The target is a DNA-binding MarR family transcriptional regulator from Pseudomonadota.

Target sequence: MSAQEVLAREALKQFRLIFGSARSHFRAVEKACGVSGAQVWVMAVLAERPGLKVSELAEALSIHQSTASNLINKLEKTGLLRRERGKADQRVVRLYLSQAGEAALARAPRPFTGILPYALEQLPVATLRRLIGDLRKVLSHVGEVDETAASKPLSEL

Starting binder sequence: SNELTKEEVKDTLNIYWELAMSLRMLAKKTGSEEAKEMRKELKENGRKYMKKRGYEEEFDDFMGF

Here is the predicted structure of the unmutated complex.
């Protein structure tokens, strides 16, 4: 087996360990709280910053407001989050964890951001910059497979 | 067939979410425009993957950014 083949197999093993760990963590979160990884992150943000508006939550997570609203609706439907209207202006709605939501977050396995963001946070900036570059190279070959295999209609060949 | 079980759909959505948030953190910590671009590409590739399997709406509800 060539040196390139040995290194490629080792890299694949490392990816499998990383994603296996992430999957196990998400399943543990669901088992403990009945929520997704995205939902537990929303809960963690609200625990640190109670009273956020939907727009502020969306900005904090760098997601569209519609996605934040969907996550909030799911959490409210299960009783983990409550909306509170302002007394002076009832158009203003602020978000809080319910008592059940706080109890659920206390049971959730850490880290609330997920395994991979937590692990990457421990690395020096210089290491992260090299990693971004190397991952870009891998991704360039993933796009080639997608273009050749599944995305072309037969009529255009 | 390429049919996903309910558990596989959940795993797939959670992995895409974690990858997107990882790339967000990388872009913020390093100032990398490449990480920002990779995050956009992740969304488009994930959307195509889930669309082929009938889960485009679930992906968009979960991954809107």
């Amino acid at each position: 087996m060539s040196a390139q083949e040995v290194l490629a197999r080792e890299a694949l093993k490392q990816f499998r360990l990383i994603f296996g760990s992430a999957r196990s963590h998400f399943r543990a979160v669901e088992k403990a709280c009945g929520v997704s990884g995205a939902q537990v992150w929303v809960m963690a943000v609200l625990a640190e910053r109670p009273g956020l508006k939907v727009s502020e939550l969306a900005e904090a997570l760098s997601i569209h407001q519609s996605t934040a609203s969907n996550l909030i609706n799911k959490l409210e439907k299960t009783g983990l989050l409550r909306r509170e209207r302002g007394k002076a202006d009832q158009r203003v709605v602020r978000l809080y964890l319910s008592q059940a939501g706080e109890a659920a977050l206390a049971r959730a396995p850490r880290p609330f951001t997920g395994i991979l963001p937590y692990a990457l946070e421990q690395l020096p900036v210089a290491t992260l910059r090299r990693l971004i570059g190397d991952l870009r190279k891998v991704l360039s070959h993933v796009g080639e497979v997608d273009e050749t295999a599944a995305s072309k209609p037969l009529s255009e060949l | 067939s390429n049919e996903l079980t309910k558990e596989e759909v959940k795993d797939t959505l959670n992995i895409y979410w974690e990858l997107a948030m990882s790339l967000r953190m990388l872009a913020k910590k390093t100032g990398s425009e490449e990480a920002k671009e990779m995050r956009k590409e992740l969304k488009e590739n994930g959307r195509k993957y889930m669309k082929k399997r009938g889960y485009e709406e679930e992906f968009d509800d979960f991954m809107g950014f």

All structures and effects on binding described here come from computational prediction, not from measurement.

The first mutant is M21→E/M25→F, in the binder's helix 1, where M21 rests on target W41 and M25 on target L120 and E121. Following these changes, the binder is predicted to bind more weakly. Both new side chains keep the same partners, but binder K29 loses a backbone hydrogen bond to target E121. A charged glutamate may suit the tryptophan less well than methionine does, or the rigid phenylalanine may fit poorly. The starting design stays.

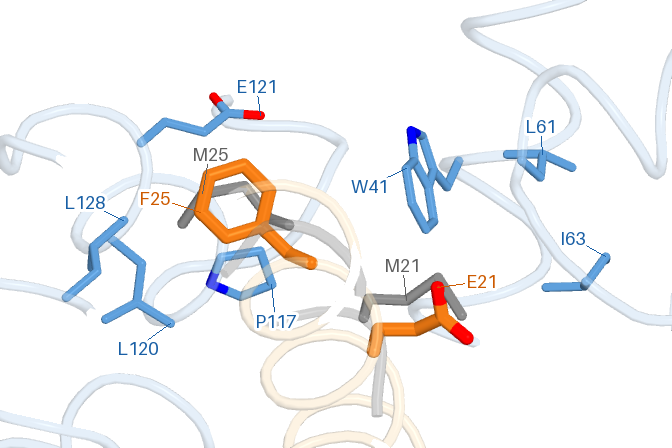
M21→E/M25→F near target W41, L120 and E121, with old side chains gray, new ones orange and target residues blue. Throughout, dashed lines are the polar contacts of just the one model drawn; some don't hold up in repeat predictions, and the text doesn't count them.

Next comes E7→I/T30→K. Binder E7 forms a salt bridge with target R27, and T30 nestles against target L128, R129 and I132. In silico, this pair should lower affinity sharply, and the binder cannot be placed reliably. Isoleucine cannot form the salt bridge, and lysine would bring a long, positive side chain beside an arginine and two hydrophobic residues. Either could be responsible.

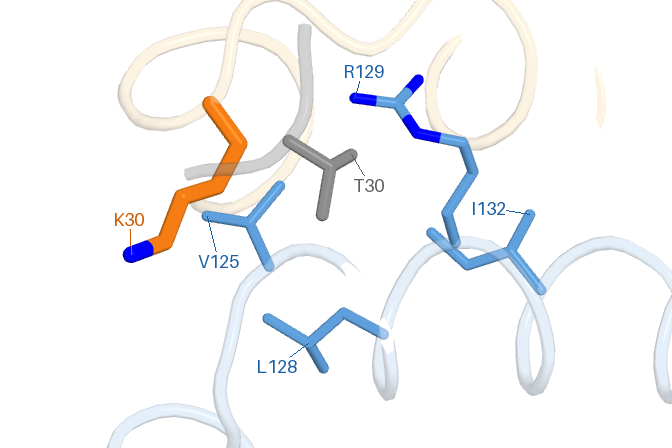
T30→K beside target V125, L128, R129 and I132.

In I15→V/W17→F, two helix 1 side chains shrink. I15 touches target F19, while W17 lies against target A38, I63 and L71. This variant is a weaker predicted binder than the best design so far. V15 meets target L154 instead, and F17 contacts target A38 and W41 without reaching I63 or L71. The smaller residues probably cover these hydrophobic surfaces less fully.

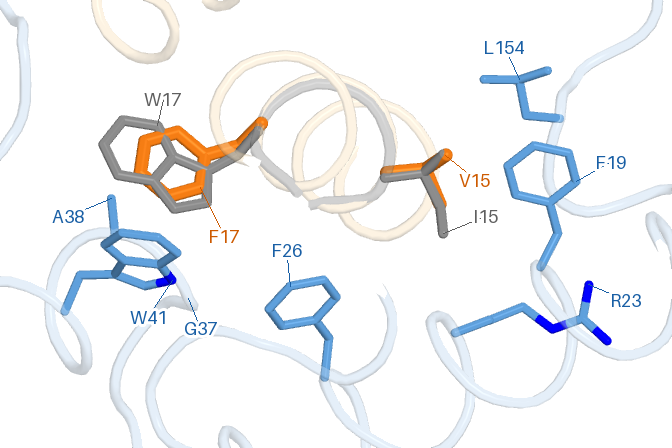
I15→V/W17→F among target F19, A38, W41 and L154.

D11→Y/A35→G alters one residue in each of the first two helices. D11 lies against target R23 and pairs with R27, while A35 only grazes target I132. Following these changes, predicted binding is much weaker, with no dependable model of the complex. Tyrosine removes a negative charge from beside two arginines, and glycine tends to destabilize a helix, so both are plausible causes.

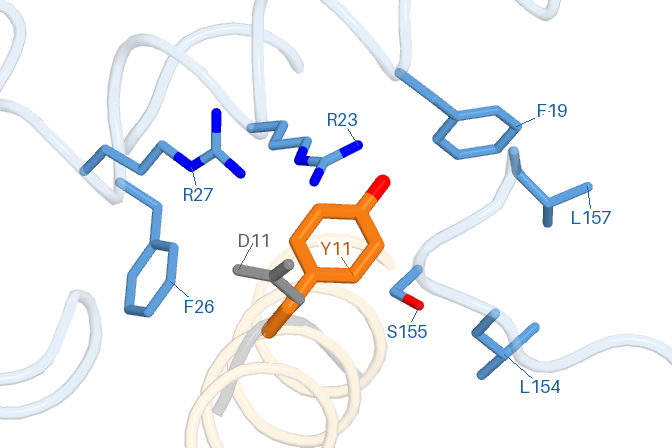
D11→Y near target F19, R23, F26 and R27.

M21→F/S22→F puts aromatic rings at neighboring positions of helix 1, where M21 contacts target W41 and S22 contacts target L116. In silico, affinity should fall steeply, and no convincing binding arrangement emerges. Crowding is a likely explanation: a hydrophobic neighbor does not guarantee room for a ring, especially where only a serine sat before.

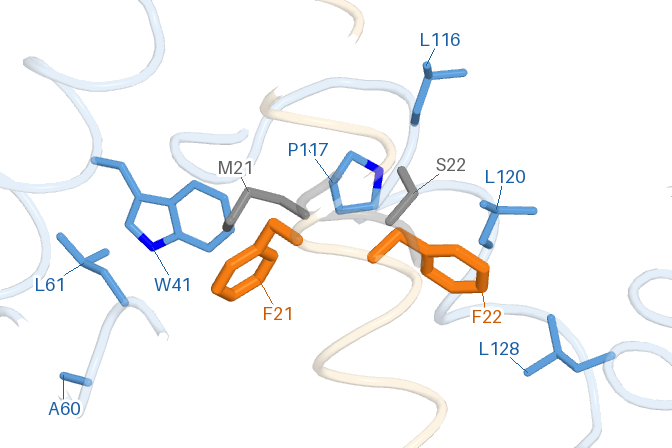
M21→F/S22→F with target W41, L116, P117 and L120.

Now consider N14→Q/G64→A. N14 touches target F26 and hydrogen-bonds to the backbone of target G37. G64, in the binder's terminal loop, uses its backbone to bond with target H64 and T67. This variant is predicted to be a weaker binder than the best design so far. Q14 contacts target A22 and F26, and A64 contacts target L71, but the old hydrogen bonds are gone. Binder E18 also loses target F26 and P117. These rearrangements may cost more than the new contacts return.

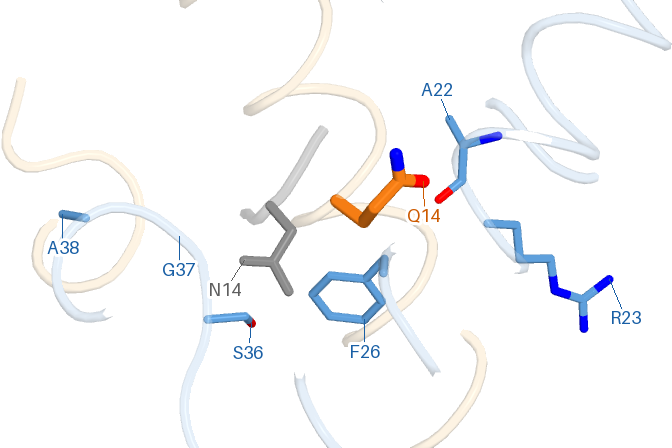
N14→Q near target A22, F26 and G37.

N14→F/M21→E returns to the asparagine by target F26 and G37 and the methionine on target W41. Following these changes, the binder is expected to bind more weakly. F14 spreads over target A22, R23 and F26, and E21 touches target W41 and P117, but binder I15 loses target F19 and E18 loses target F26. Both mutants carrying E21 fare worse, which casts suspicion on a charge there without isolating it.

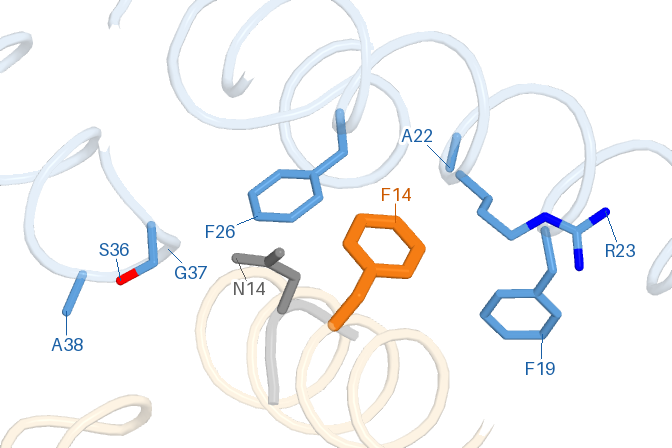
N14→F beside target F19, A22, R23 and F26.

In L19→E/K29→G, the leucine being replaced lies on target F19. The lysine lies along target V125 and L128 and hydrogen-bonds to the backbone of target E121 and L123. In silico, these changes should greatly lower affinity, and the binder's position becomes uncertain. Glutamate would set a charge against an aromatic ring, while glycine gives up everything the lysine side chain supplies.

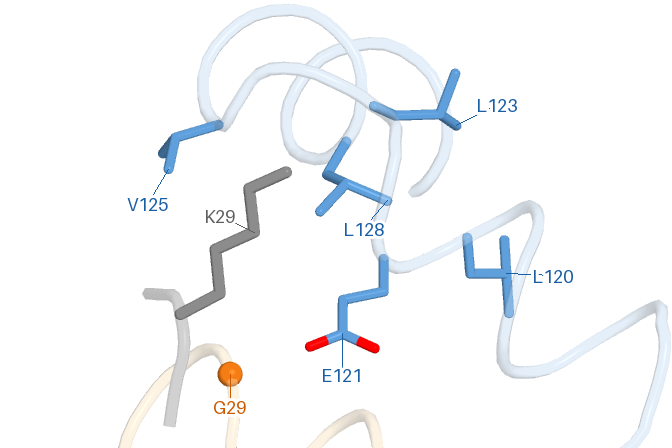
K29→G near target E121, L123, V125 and L128.

A35→G/F65→L changes the alanine at the edge of target I132 and the binder's terminal phenylalanine, which touches target I63. The variant is a weaker predicted binder than the best design so far. G35 still brushes target I132, but L65 finds no lasting partner, so the lost ring contact may matter. The complex can still be modelled with G35, which suggests that D11→Y contributed to the earlier, larger loss.

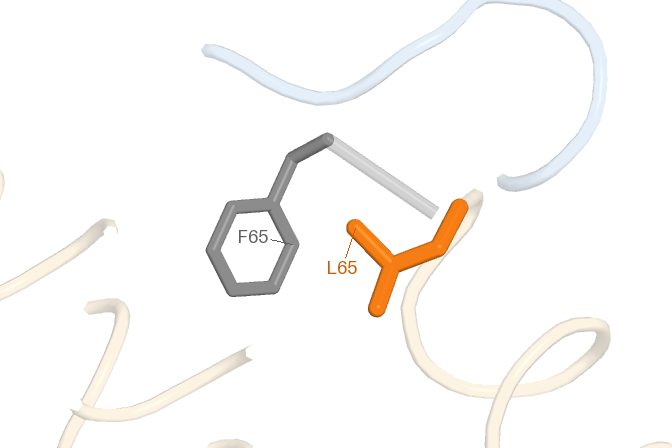
F65→L, with the old binder laid onto the new pose and no target residue close enough to draw.

Next is E8→Q/M38→W. E8 has no consistent target contact, and M38, in helix 2, sits against target L135, R136 and L139. Following these changes, the binder is predicted to bind more strongly. W38 keeps those partners and adds target I132, while Q8 hydrogen-bonds to target E156, although binder E41 and K48 lose their salt bridges. The broad indole probably covers this largely hydrophobic patch better, but glutamine may help too. Both changes are carried forward in the new best design so far.

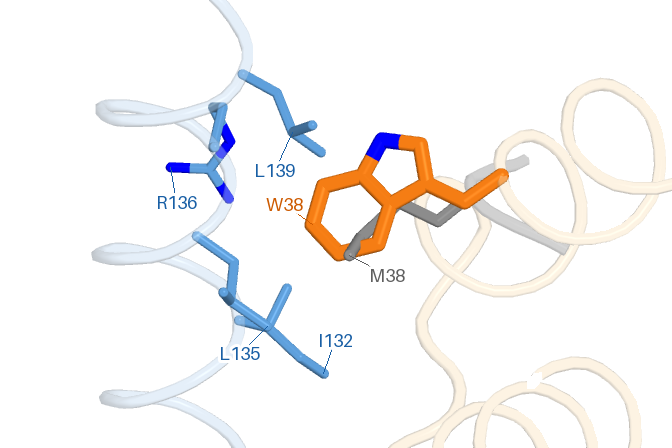
M38→W against target I132, L135, R136 and L139.

W17→V/K29→V is made on this new background, where W17 contacts target A38, W41 and I63, and K29 touches target L128 and bonds to the backbone of target E121. In silico, affinity should drop heavily, and no trustworthy complex is obtained. Valine is probably too short to stand in for either residue, and it is also a relatively poor helix former.

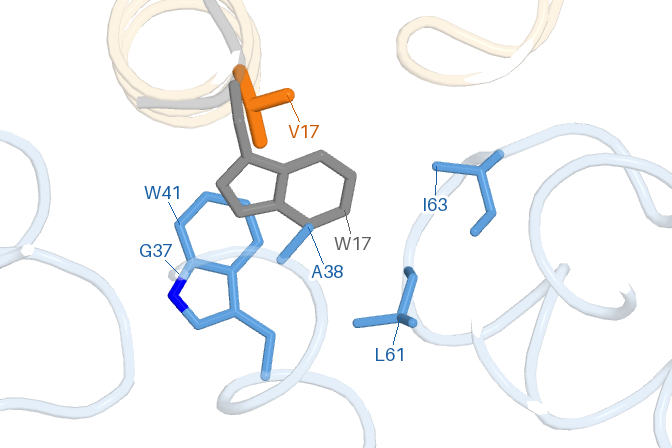
W17→V among target G37, A38, W41, L61 and I63.

In E34→N/F65→N, the glutamate in helix 2 starts out salt-bridged to target R136, and the phenylalanine only skims target S62, I63 and H64. This variant is predicted to be a weaker binder than the best design so far. N34 makes only glancing contact with target I132 and R136, as does N65 with target S66 and T67. Binder G64 also loses its backbone bond to target H64. Both the missing charge pair and the shifted tail may contribute.

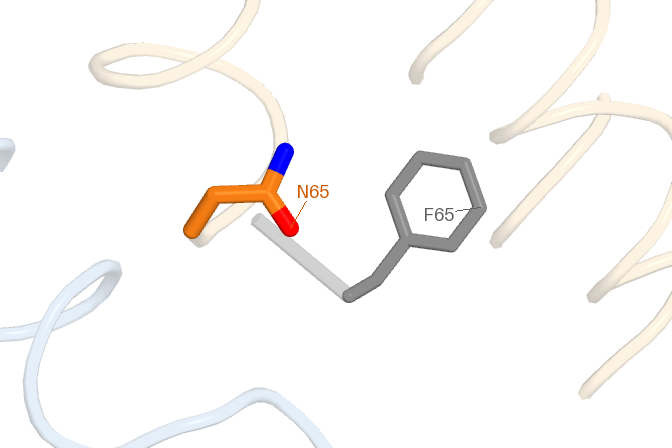
F65→N, with the old binder superimposed on the new pose and no target residue near enough to show.

Y16→F/E34→R removes the hydroxyl from a tyrosine touching target L154 and reverses the charge of the residue paired with target R136. Following these changes, predicted binding is weaker. F16 has no regular target contact, and R34 stays against target R136, bringing like charges together. Exchanging attraction for repulsion is the simplest explanation, though the loss at position 16 may add to it.

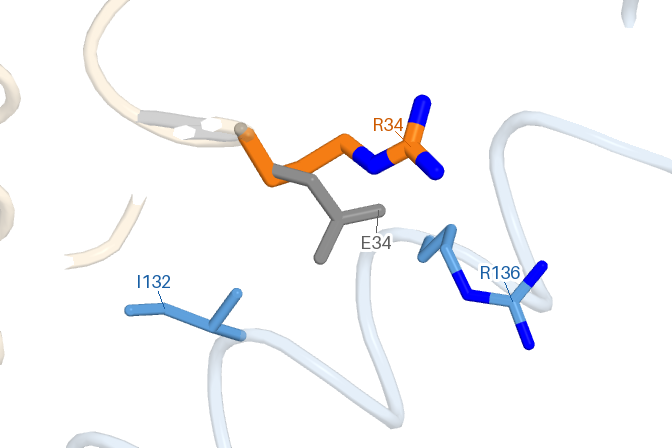
E34→R beside target I132 and R136.

Now take T12→Q/N14→H. T12 lightly touches target P153, L154 and S155, while N14 contacts target F26 and bonds to the backbone of target G37. In silico, these changes should leave affinity about the same. Q12 makes no stable contact, and H14 keeps F26 without the hydrogen bond. The binder shifts, and its W17 gains contacts with target F26, G37 and T113, perhaps offsetting the losses. The changes are not kept.

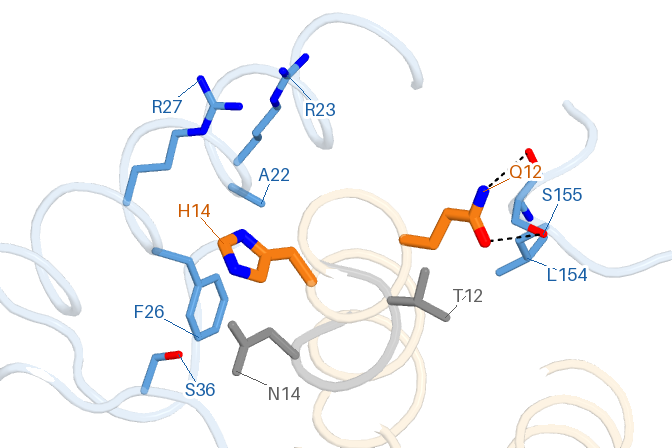
T12→Q/N14→H near target F26, L154 and S155.

L26→A/F65→L alters a helix 1 leucine set among target L120, L128 and I132, along with the phenylalanine that skims target S62, I63 and H64. The variant is a far weaker predicted binder than the best design so far. A26 reaches only target L128, L65 has no settled contact, and binder E34 loses its salt bridge. Since F65→L accompanied a smaller loss earlier, a hydrophobic gap left at position 26 is the likelier main cause.

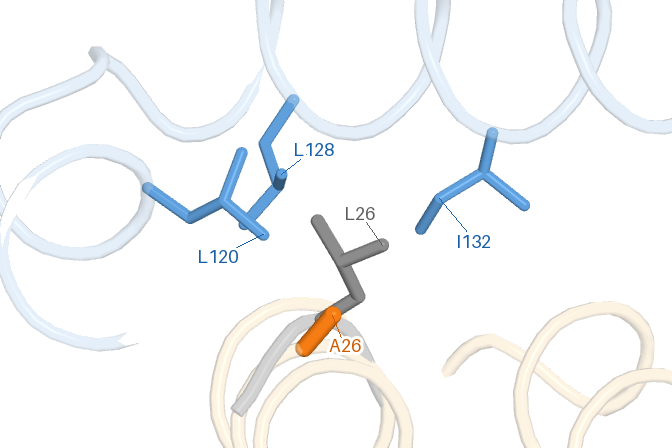
L26→A facing target L120, L128 and I132.

In M25→I/G64→A, the methionine lies on target L120 and E121, and the glycine makes backbone hydrogen bonds with target H64 and T67. Following these changes, the binder is predicted to bind more strongly. I25 adds target P117 to the old partners, and A64 trades the hydrogen bonds for contact with target L71. The binder shifts, letting W17 bond to the backbone of target T113, while Q8 and N14 lose their hydrogen bonds.

Compact, branched isoleucine may fit this ridge well. G64→A also appeared in a weaker mutant, but its partner change and background differed, so the credit cannot be assigned. Both changes join Q8 and W38 in the best design so far.

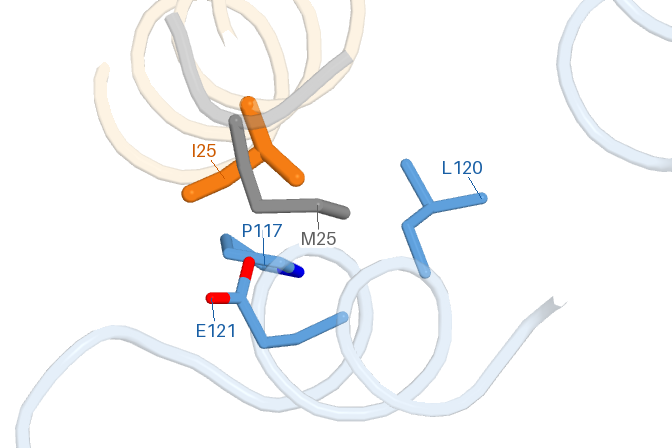
M25→I against target P117, L120 and E121.

R24→W/K29→L replaces two positive residues in helix 1. R24 lies on target W41 and bonds to the backbone of target L61, while K29 lies on target L128 and bonds to the backbone of target E121 and L123. In silico, this should lower affinity. W24 still touches target W41, and L29 touches target E121 and L128, but the hydrogen bonds vanish. Hydrophobic contact alone apparently does not replace a polar tip that reaches backbone carbonyls.

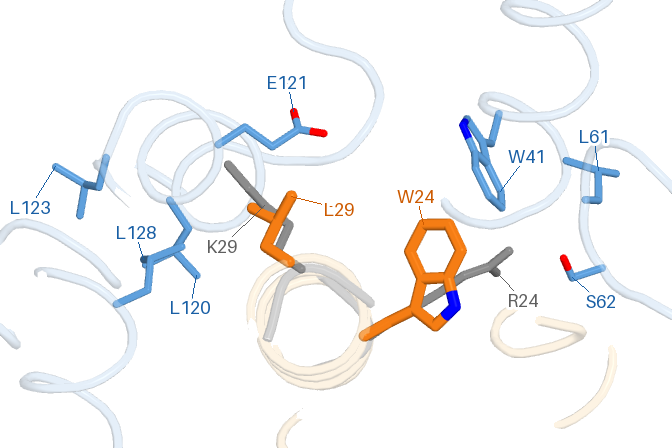
R24→W/K29→L with target W41, L61, E121, L123 and L128.

K10→M/N14→M changes two residues touching target F26, of which K10 also forms a salt bridge with target E30. In predicted binding, this variant is much like the best design so far. M10 still touches target E30 without the charge pair, and M14 covers target A22, R23 and F26. The added packing may balance the lost salt bridge. Neither change is kept.

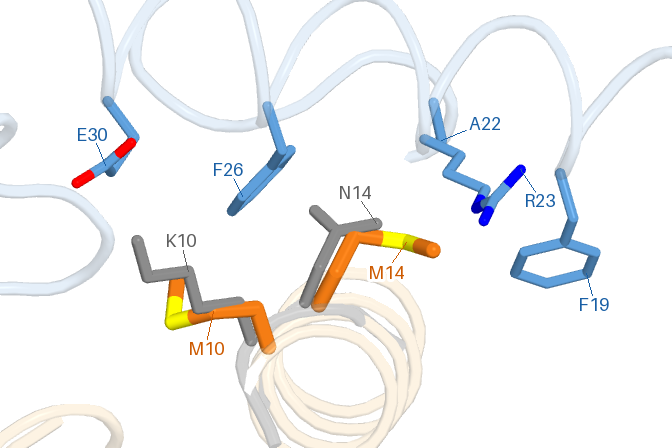
K10→M/N14→M near target A22, R23, F26 and E30.

In Q8→T/E34→G, the glutamine by now has no persistent target contact, while the glutamate still pairs with target R136. Following these changes, the binder is expected to bind far more weakly. Neither new residue holds a contact with the target. Position 34 is the likelier cause, since glycine removes the salt bridge and may also loosen helix 2.

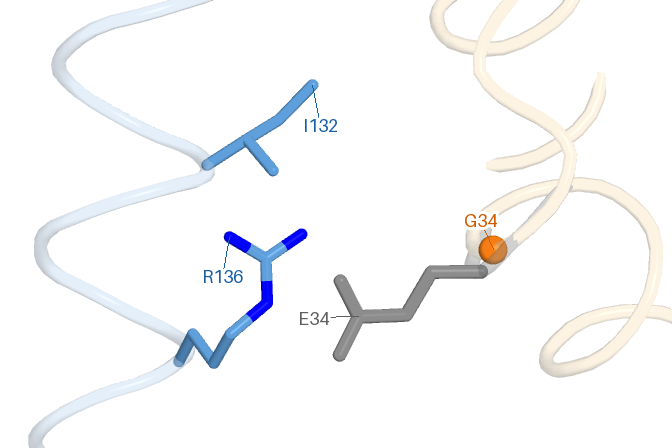
E34→G near target I132 and R136.

The best design overall carries E8→Q/M25→I/M38→W/G64→A. It is predicted to bind more strongly than the starting design, and its interface is modelled with confidence.

Final binder sequence: SNELTKEQVKDTLNIYWELAMSLRILAKKTGSEEAKEWRKELKENGRKYMKKRGYEEEFDDFMAF

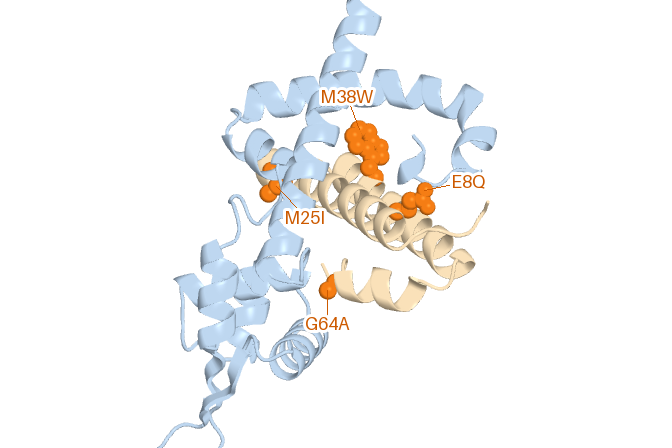
The whole final complex, with the target pale blue, the binder pale orange and the side chains that differ from the start as orange spheres.

For this target, the predictions favor a long helix of well-fitted hydrophobic side chains, supported by a second helix and a terminal tail. Because the changes came in pairs, each preference is an inference. Binder position 17 favors tryptophan by target A38 and W41, and position 21 an uncharged, flexible methionine on target W41. Positions 19, 25 and 26 suit leucine, isoleucine and leucine, facing target F19 and the surface formed by target P117, L120, L128 and I132. Position 38 accommodates tryptophan across target I132 to L139, and phenylalanine is the preferred ending at position 65.

The predictions also favor keeping polar partners around this core: binder E7 and D11 by the target's R23 and R27, and binder E34 against target R136. Binder R24 and K29 offer long side chains that bond to the target's backbone, as does E18, which was never varied. Positions 10, 12 and 14 appear more tolerant.

The changes to avoid, by these predictions, are shrinking binder W17 or L26, adding charge at 19, 21 or 30, crowding rings into 21 and 22 together, removing or reversing the charge at 34, and stripping the polar tip from K29. Glycine within the helices appears only in mutants predicted to bind more weakly.